Scientist: The target is a DUF1048 domain-containing protein from Bacilli, and the binder is a nanobody, numbered sequentially along the chain shown.
Target sequence: MVLDKISDLLAEKKDWQEMQNRAKKLPKDFYQAYRSIQKYMFKMGATDWHIFNDIIELFELAVVDGRSPAEVLGDDVATFADKLLSDNKEDWRNKYRQALNDYFAQK
Starting nanobody: QVQLQESGGGLVQAGGSLRLSCAASGNRRSNSILGWYRQAPGKEREFVAAIIRLSITLYADSVKGRFTISRDNAKNTVYLQMNSLKPEDTAVYYCASYVGRYWGQGTQVTVSS

This is the structural model for those sequences.
Amino acid sequence: MVLDKISDLLAEKKDWQEMQNRAKKLPKDFYQAYRSIQKYMFKMGATDWHIFNDIIELFELAVVDGRSPAEVLGDDVATFADKLLSDNKEDWRNKYRQALNDYFAQK
Amino acid sequence: QVQLQESGGGLVQAGGSLRLSCAASGNRRSNSILGWYRQAPGKEREFVAAIIRLSITLYADSVKGRFTISRDNAKNTVYLQMNSLKPEDTAVYYCASYVGRYWGQGTQVTVSS
């Protein structure tokens, strides 16, 4: 059980590195946008690094679609980042609410 | 592995509406990007719409204002509401998961004039 927790933490560290390597394969303008948004999100208290996978996947889609970072992110990049952070917090709230209700639904 | 199962296709007259559904199962990330592509006979598969988490959406210019993508994270299901359909929307519509680049088998949409 304690070893399971340590193993989970090490796996998360490895996943982080793989994600960062994936981001580096983006075209330079997309990679620069990714790094800027990531820095902003960390300053705004982001703790769930999986949110950065969503940005990378969106940018990969945009590259295939022939779109620029501006065309994907719009004029207010901070608003894009804030919406993604808000959605992520809502996902966590829903998970915790469900786990609590499931506990009491057991008879 | 992710399995994707589309439904809701059919025959509809121009100006009509259809709602496509895609249930995702298997390797489940609640926050992965889900979306739709379509392919008409003799044409390349083209992007239609995508949704990231709950509220961030992206649309092809050809469908903006007519199509709406949404998702129900509890059911791990994404929807494509298609309004004001035109004969040029006729295609096989594919659900896609961008984590692992998985595709469904497709559902036929046919819009008659």
The structures and binding effects here are all computed, so experiments might show something different. The first mutant has three mutations in CDR2: arginine 53 to serine, leucine 54 to isoleucine and isoleucine 56 to valine. How does it compare with the start?

Colleague: It is predicted to leave binding about unchanged, so the start remains the running best. Arg53 forms salt bridges with the target's Asp54 and Asp91; Ser53 gives these up and hydrogen-bonds to the target's Asp87. Ile54 keeps the backbone hydrogen bond to Asp87, and Val56 still packs against the target's Phe80, Lys83 and Leu84. Those surviving contacts may offset the lost charge pairing.

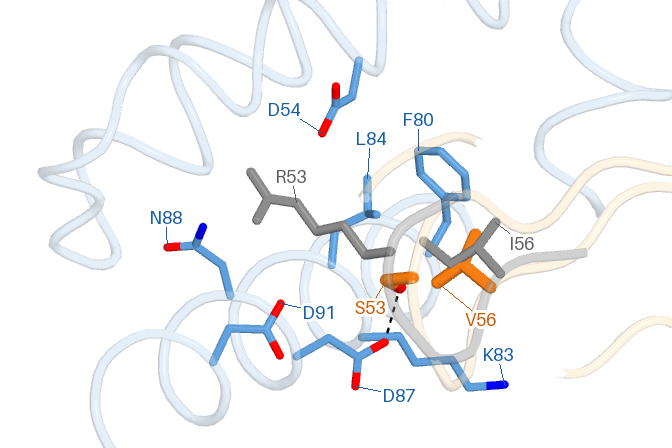
Close-up of arginine 53 to serine and isoleucine 56 to valine (old side chains gray, new ones orange, target blue), with the target's Asp54, Leu84, Asp87 and Asp91 among the residues drawn. In every panel, a dashed line is a polar contact in that particular model; a bond that most other predictions lack is treated as absent in the text.

Scientist: Now two other CDR2 positions: serine 55 to glutamate with leucine 58 to aspartate.

Colleague: This mutant is expected to be a much weaker binder, and the start stays the running best. Ser55 hydrogen-bonds to the target's Asp87 through both backbone and side chain, while the binder's Leu58 packs on the target's Leu58 and Arg67. The model can't place either new side chain reliably. Glu55 probably brings negative charge up against Asp87, and Asp58 swaps a greasy contact for a charged one, but the two effects can't be separated.

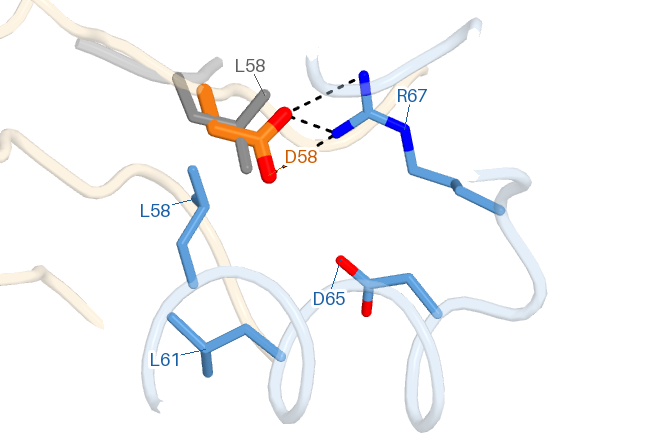
Close-up of leucine 58 to aspartate, with the target's Leu58, Leu61, Asp65 and Arg67 drawn.

Scientist: What about leucine 54 to phenylalanine with leucine 58 to alanine, both in CDR2?

Colleague: That pair is predicted to weaken binding, so the start is kept. Leu54 lies against the target's Asp87 and Glu90, and Leu58 against the target's Leu58 and Arg67. Neither replacement has a trustworthy position in the model. Alanine is much smaller than leucine, so lost packing at 58 is a plausible cause, though Phe54 could share the blame.

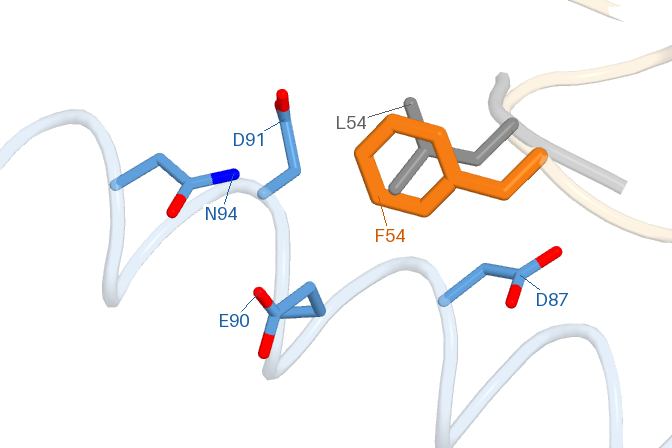
Close-up of leucine 54 to phenylalanine, with the target's Asp87, Glu90, Asp91 and Asn94 drawn.

Scientist: Moving to CDR1, isoleucine 33 to aspartate is a single mutation.

Colleague: It is predicted to diminish binding severely, and the start remains the running best. Ile33 packs on the target's Glu57 and Leu58. The pose with Asp33 is unreliable, but an acid beside Glu57 and a leucine likely meets both charge repulsion and a greasy surface it can't satisfy.

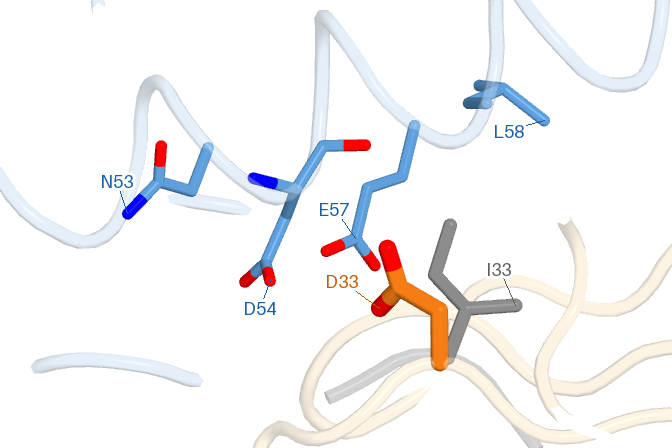
Close-up of isoleucine 33 to aspartate, laid onto the earlier design's pose, with the target's Asn53, Asp54, Glu57 and Leu58 drawn.

Scientist: Leucine 54 to phenylalanine comes back, this time with serine 32 to glutamate in CDR1. Does the different partner matter?

Colleague: Here binding is predicted to hold about level, so the start is still the running best. Ser32 only grazes the target's Asp54, and Glu32 makes no steady contact. Phe54 keeps leucine's backbone hydrogen bond to Asp87 and its packing on Asp87 and Glu90, and reaches Asp91 too. An aromatic ring thus seems tolerable at 54, which shifts suspicion for the earlier phenylalanine mutant towards alanine 58.

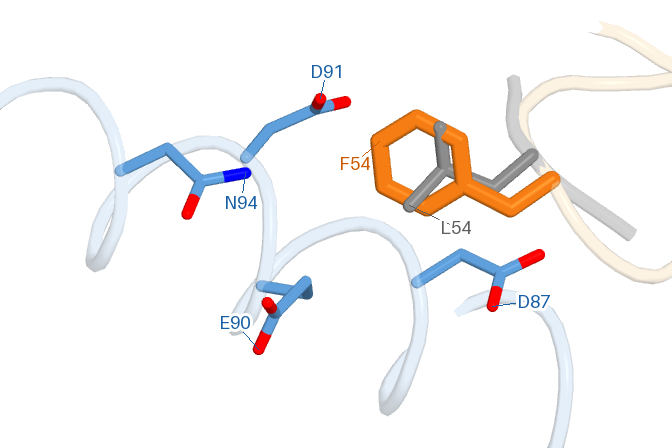
Close-up of leucine 54 to phenylalanine, with the target's Asp87, Glu90, Asp91 and Asn94 drawn.

Scientist: Next, alanine 50 to leucine and arginine 53 to alanine, both in CDR2.

Colleague: This one is expected to be a weaker binder, and the start stands. Ala50 lightly touches the target's Leu61, while Arg53 carries the salt bridges to Asp54 and Asp91. The model gives no dependable view of the new contacts. Ala53 can't form those salt bridges, but neither could Ser53, which came through level in its own mutant. The bulkier Leu50 may therefore contribute, though nothing isolates it.

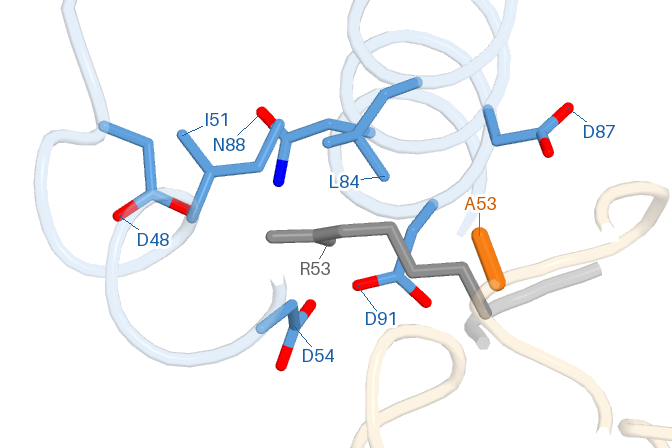
Close-up of arginine 53 to alanine, with the target's Asp54, Leu84, Asp87, Asn88 and Asp91 among the residues drawn.

Scientist: And serine 32 to glycine in CDR1 with leucine 58 to valine in CDR2?

Colleague: No real change is predicted, so the start is again retained. Gly32 loses the faint touch on the target's Asp54. Val58 makes only light contact with the target's Leu58, Arg67 and Val72, and Tyr59 loses its backbone hydrogen bond to Arg67. The binder's framework Phe47 now packs on Arg67, which may compensate.

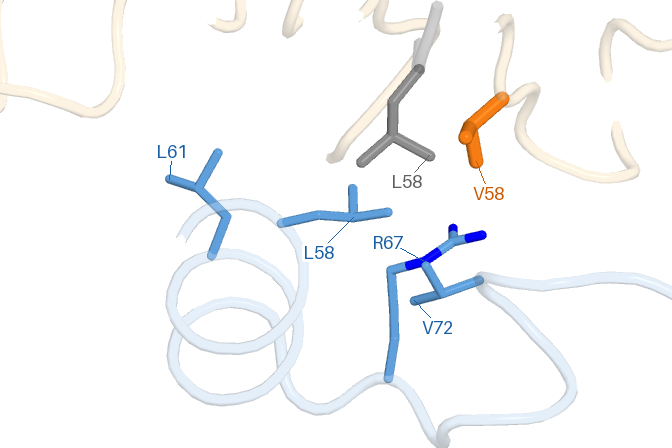
Close-up of leucine 58 to valine, with the target's Leu58, Leu61, Arg67 and Val72 drawn.

Scientist: Back in CDR1, serine 30 becomes glycine and isoleucine 33 becomes leucine.

Colleague: This mutant is predicted to strengthen binding and becomes the running best. Position 30 has no steady target contact before or after. Leu33 still packs on the target's Glu57, but trades Leu58 for Leu61. Leucine's different shape may suit this greasy patch better, though the mutations came as a pair.

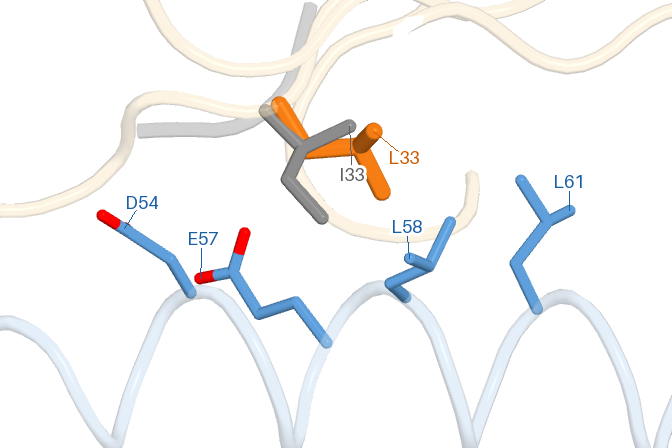
Close-up of isoleucine 33 to leucine, with the target's Asp54, Glu57, Leu58 and Leu61 drawn.

Scientist: On that background, try isoleucine 52 to aspartate and serine 55 to glycine in CDR2.

Colleague: Binding is predicted to drop sharply, so the mutant with Leu33 remains the running best. Ile52 packs on the target's Asp54 and Leu58, and Ser55 hydrogen-bonds to Asp87. The new contacts can't be modelled with confidence. Asp52 probably faces repulsion from Asp54, and Gly55 has no side chain to hydrogen-bond with; their shares remain unknown.

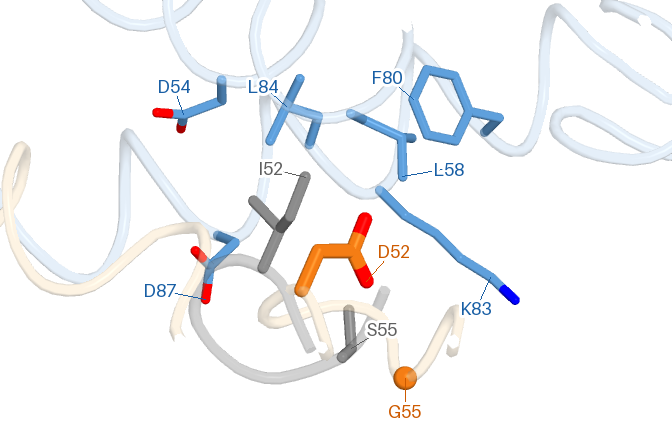
Close-up of isoleucine 52 to aspartate and serine 55 to glycine, with the target's Asp54, Leu58, Leu84 and Asp87 among the residues drawn.

Scientist: What if isoleucine 52 becomes valine instead, with nothing else altered?

Colleague: It is expected to be a stronger binder, and it takes over as the running best. The contacts don't explain why: Val52 packs on the same Asp54 and Leu58, while Leu33 loses Leu61 and Ile56 loses Leu84 on the target.

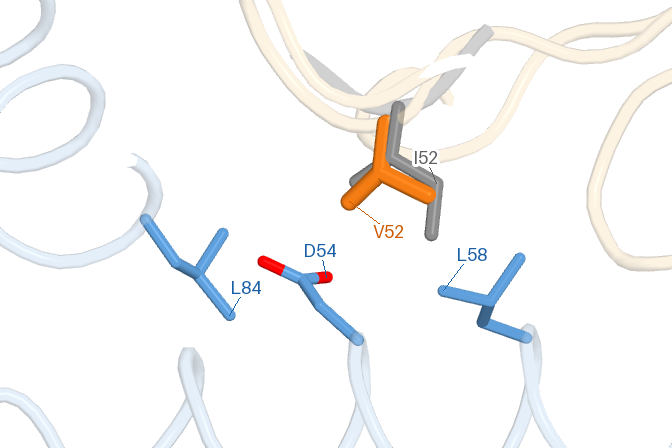
Close-up of isoleucine 52 to valine, with the target's Asp54, Leu58 and Leu84 drawn.

Scientist: Position 52 changes again, valine to leucine, together with tyrosine 98 to glycine in CDR3.

Colleague: The pair is predicted to boost binding, and it is the new running best. Leu52 keeps Asp54 and Leu58 and adds the target's Leu84, so extra greasy contact may help. Tyr98 had hydrogen-bonded to the target's Arg22 and packed on Arg22 and Glu57; Gly98 only brushes Glu57 and Leu61, and Val99 loses Glu57. The gain comes despite those losses, and can't be assigned to either mutation alone.

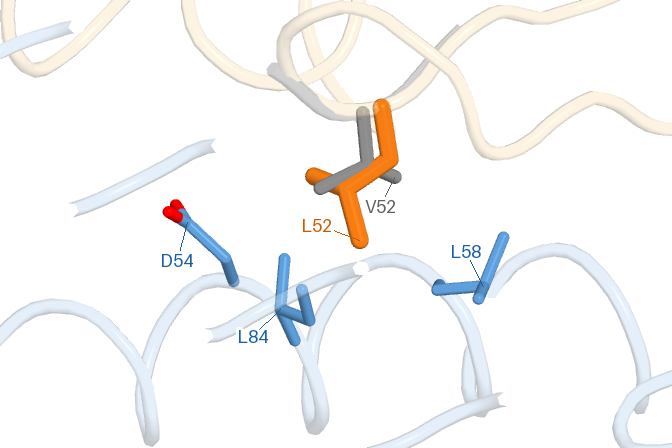
Close-up of valine 52 to leucine, with the target's Asp54, Leu58 and Leu84 drawn.

Scientist: Now three in the binding loops: glycine 30 to serine and asparagine 31 to glycine in CDR1, plus leucine 54 to threonine in CDR2.

Colleague: This is expected to be a far weaker binder, so the Leu52, Gly98 design stays the running best. Positions 30 and 31 have no steady target contact in either version. Thr54 loses the backbone hydrogen bond and barely meets Asp87, while Arg53 loses its hydrogen bond to the target's Asn88. The smaller, more polar threonine may fit poorly, but the mutations aren't separated.

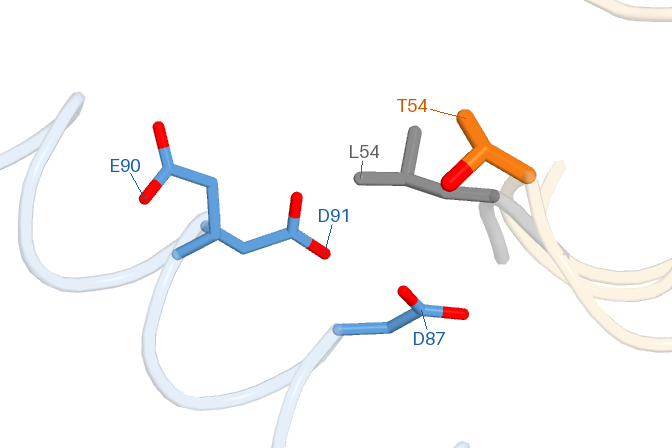
Close-up of leucine 54 to threonine, with the target's Asp87, Glu90 and Asp91 drawn.

Scientist: Then take glycine 30 to serine alone.

Colleague: Predicted binding stays about the same, and the running best is unchanged. Neither residue steadily contacts the target, which fits a neutral result. It also suggests that the triple mutant's loss lies with Gly31, Thr54 or their combination.

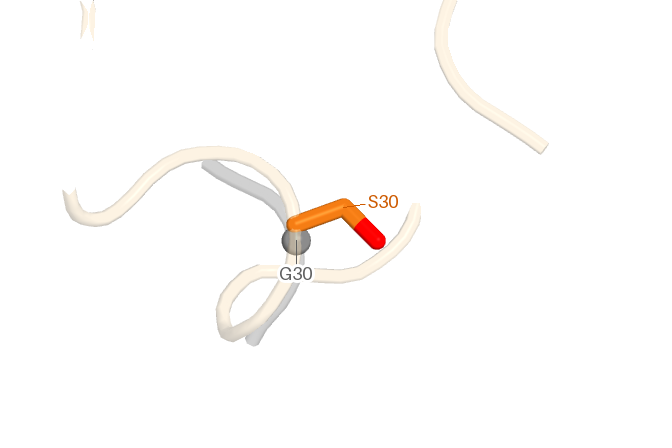
Close-up of glycine 30 to serine, with no target residue close enough to be drawn.

Scientist: Keep serine 30 and add two CDR3 mutations: valine 99 to proline and glycine 100 to proline.

Colleague: That combination is predicted to strengthen binding and becomes the running best. Pro99 keeps Val99's packing on the target's Glu60 and Leu61 and adds Glu57. Pro100 touches nothing steadily, but the neighbouring Arg101 gains a salt bridge with Glu57, despite sitting near the like-charged Arg22 of the target. Since serine 30 alone is neutral, the gain probably comes from the prolines, perhaps by stiffening the loop.

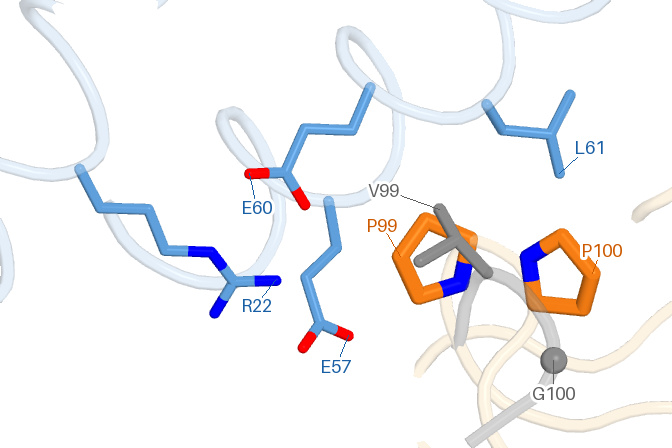
Close-up of valine 99 to proline and glycine 100 to proline, with the target's Arg22, Glu57, Glu60 and Leu61 drawn.

Scientist: Next, arginine 29 to tyrosine in CDR1, leucine 54 to threonine in CDR2, and proline 99 back to valine in CDR3.

Colleague: Binding is predicted to weaken greatly, so the two-proline design remains the running best. Tyr29 loses Arg29's hydrogen bond to the target's His50 but packs on His50 and Trp92. Val99 keeps proline's contacts. Thr54 packs on Leu84, Asp87 and Asn88, yet again lacks the backbone hydrogen bond to Asp87. That shared loss may matter, although no mutation is isolated.

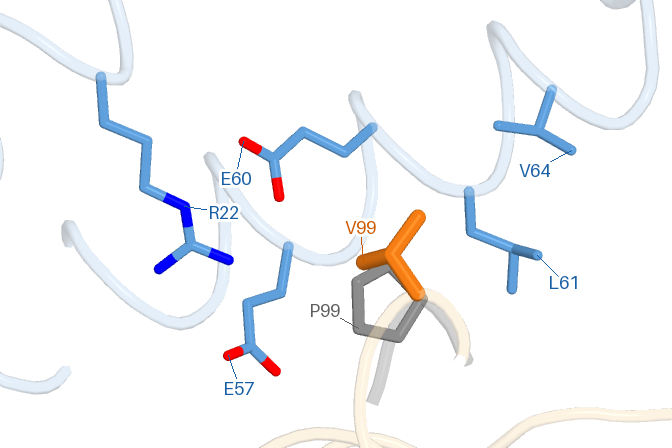
Close-up of proline 99 to valine, with the target's Arg22, Glu57, Glu60, Leu61 and Val64 drawn.

Scientist: And serine 32 to arginine in CDR1, serine 55 to aspartate in CDR2 and arginine 101 to phenylalanine in CDR3?

Colleague: This mutant is expected to be a much weaker binder, and the running best is kept. There, Ser32 hydrogen-bonds to the target's Asp54, Ser55 to Asp87, and Arg101 pairs with Glu57. The new side chains have no reliable placement. Asp55 probably repels Asp87, and Phe101 can't form a salt bridge, but the blame can't be divided.

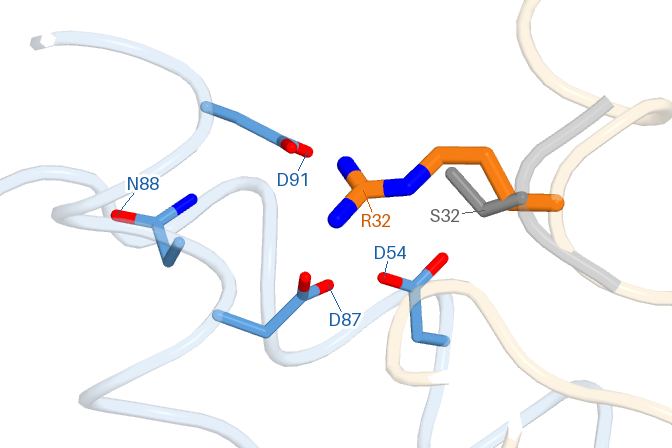
Close-up of serine 32 to arginine, with the target's Asp54, Asp87, Asn88 and Asp91 drawn.

Scientist: So which design finishes as the overall best?

Colleague: The two-proline design does, and it is expected to be a far stronger binder than the start. It carries Leu33, Leu52, Gly98, Pro99 and Pro100, with position 30 back to serine.
Final nanobody: QVQLQESGGGLVQAGGSLRLSCAASGNRRSNSLLGWYRQAPGKEREFVAAILRLSITLYADSVKGRFTISRDNAKNTVYLQMNSLKPEDTAVYYCASGPPRYWGQGTQVTVSS

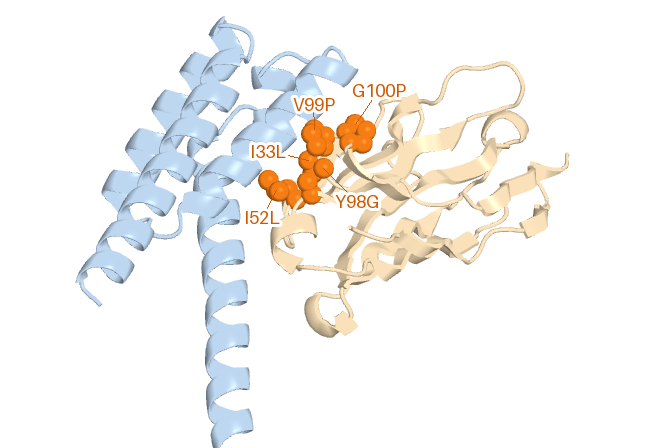
The whole final complex, target pale blue and binder pale orange, with the side chains that differ from the start as orange spheres.

Scientist: What does this target want from a binder?

Colleague: The predictions favor greasy side chains at 33 and 52, facing the target's Leu58 and Leu61, with Leu84 also in reach of 52. Leucine serves at both, and aspartate goes with large losses at both, though only at 33 was it tested alone. Position 58 seems to want a greasy side chain of some size: valine is tolerated, while alanine and aspartate appear only in weaker pairs.

At 54, isoleucine and phenylalanine are tolerated and keep the backbone hydrogen bond to Asp87; threonine loses it in two much weaker mutants, each with other mutations. Serine looks best kept at 55, since glutamate, glycine and aspartate all appear in much weaker combinations.

The target's surface is rich in acids, so new negative charge near Asp54, Glu57 or Asp87 is a risk, although glutamate at 32 is tolerated. Arg53 and Arg101 suit those acids, but serine at 53 shows that its salt bridges aren't strictly required. In CDR3, prolines at 99 and 100 are favored as a pair, and position 30 hardly matters.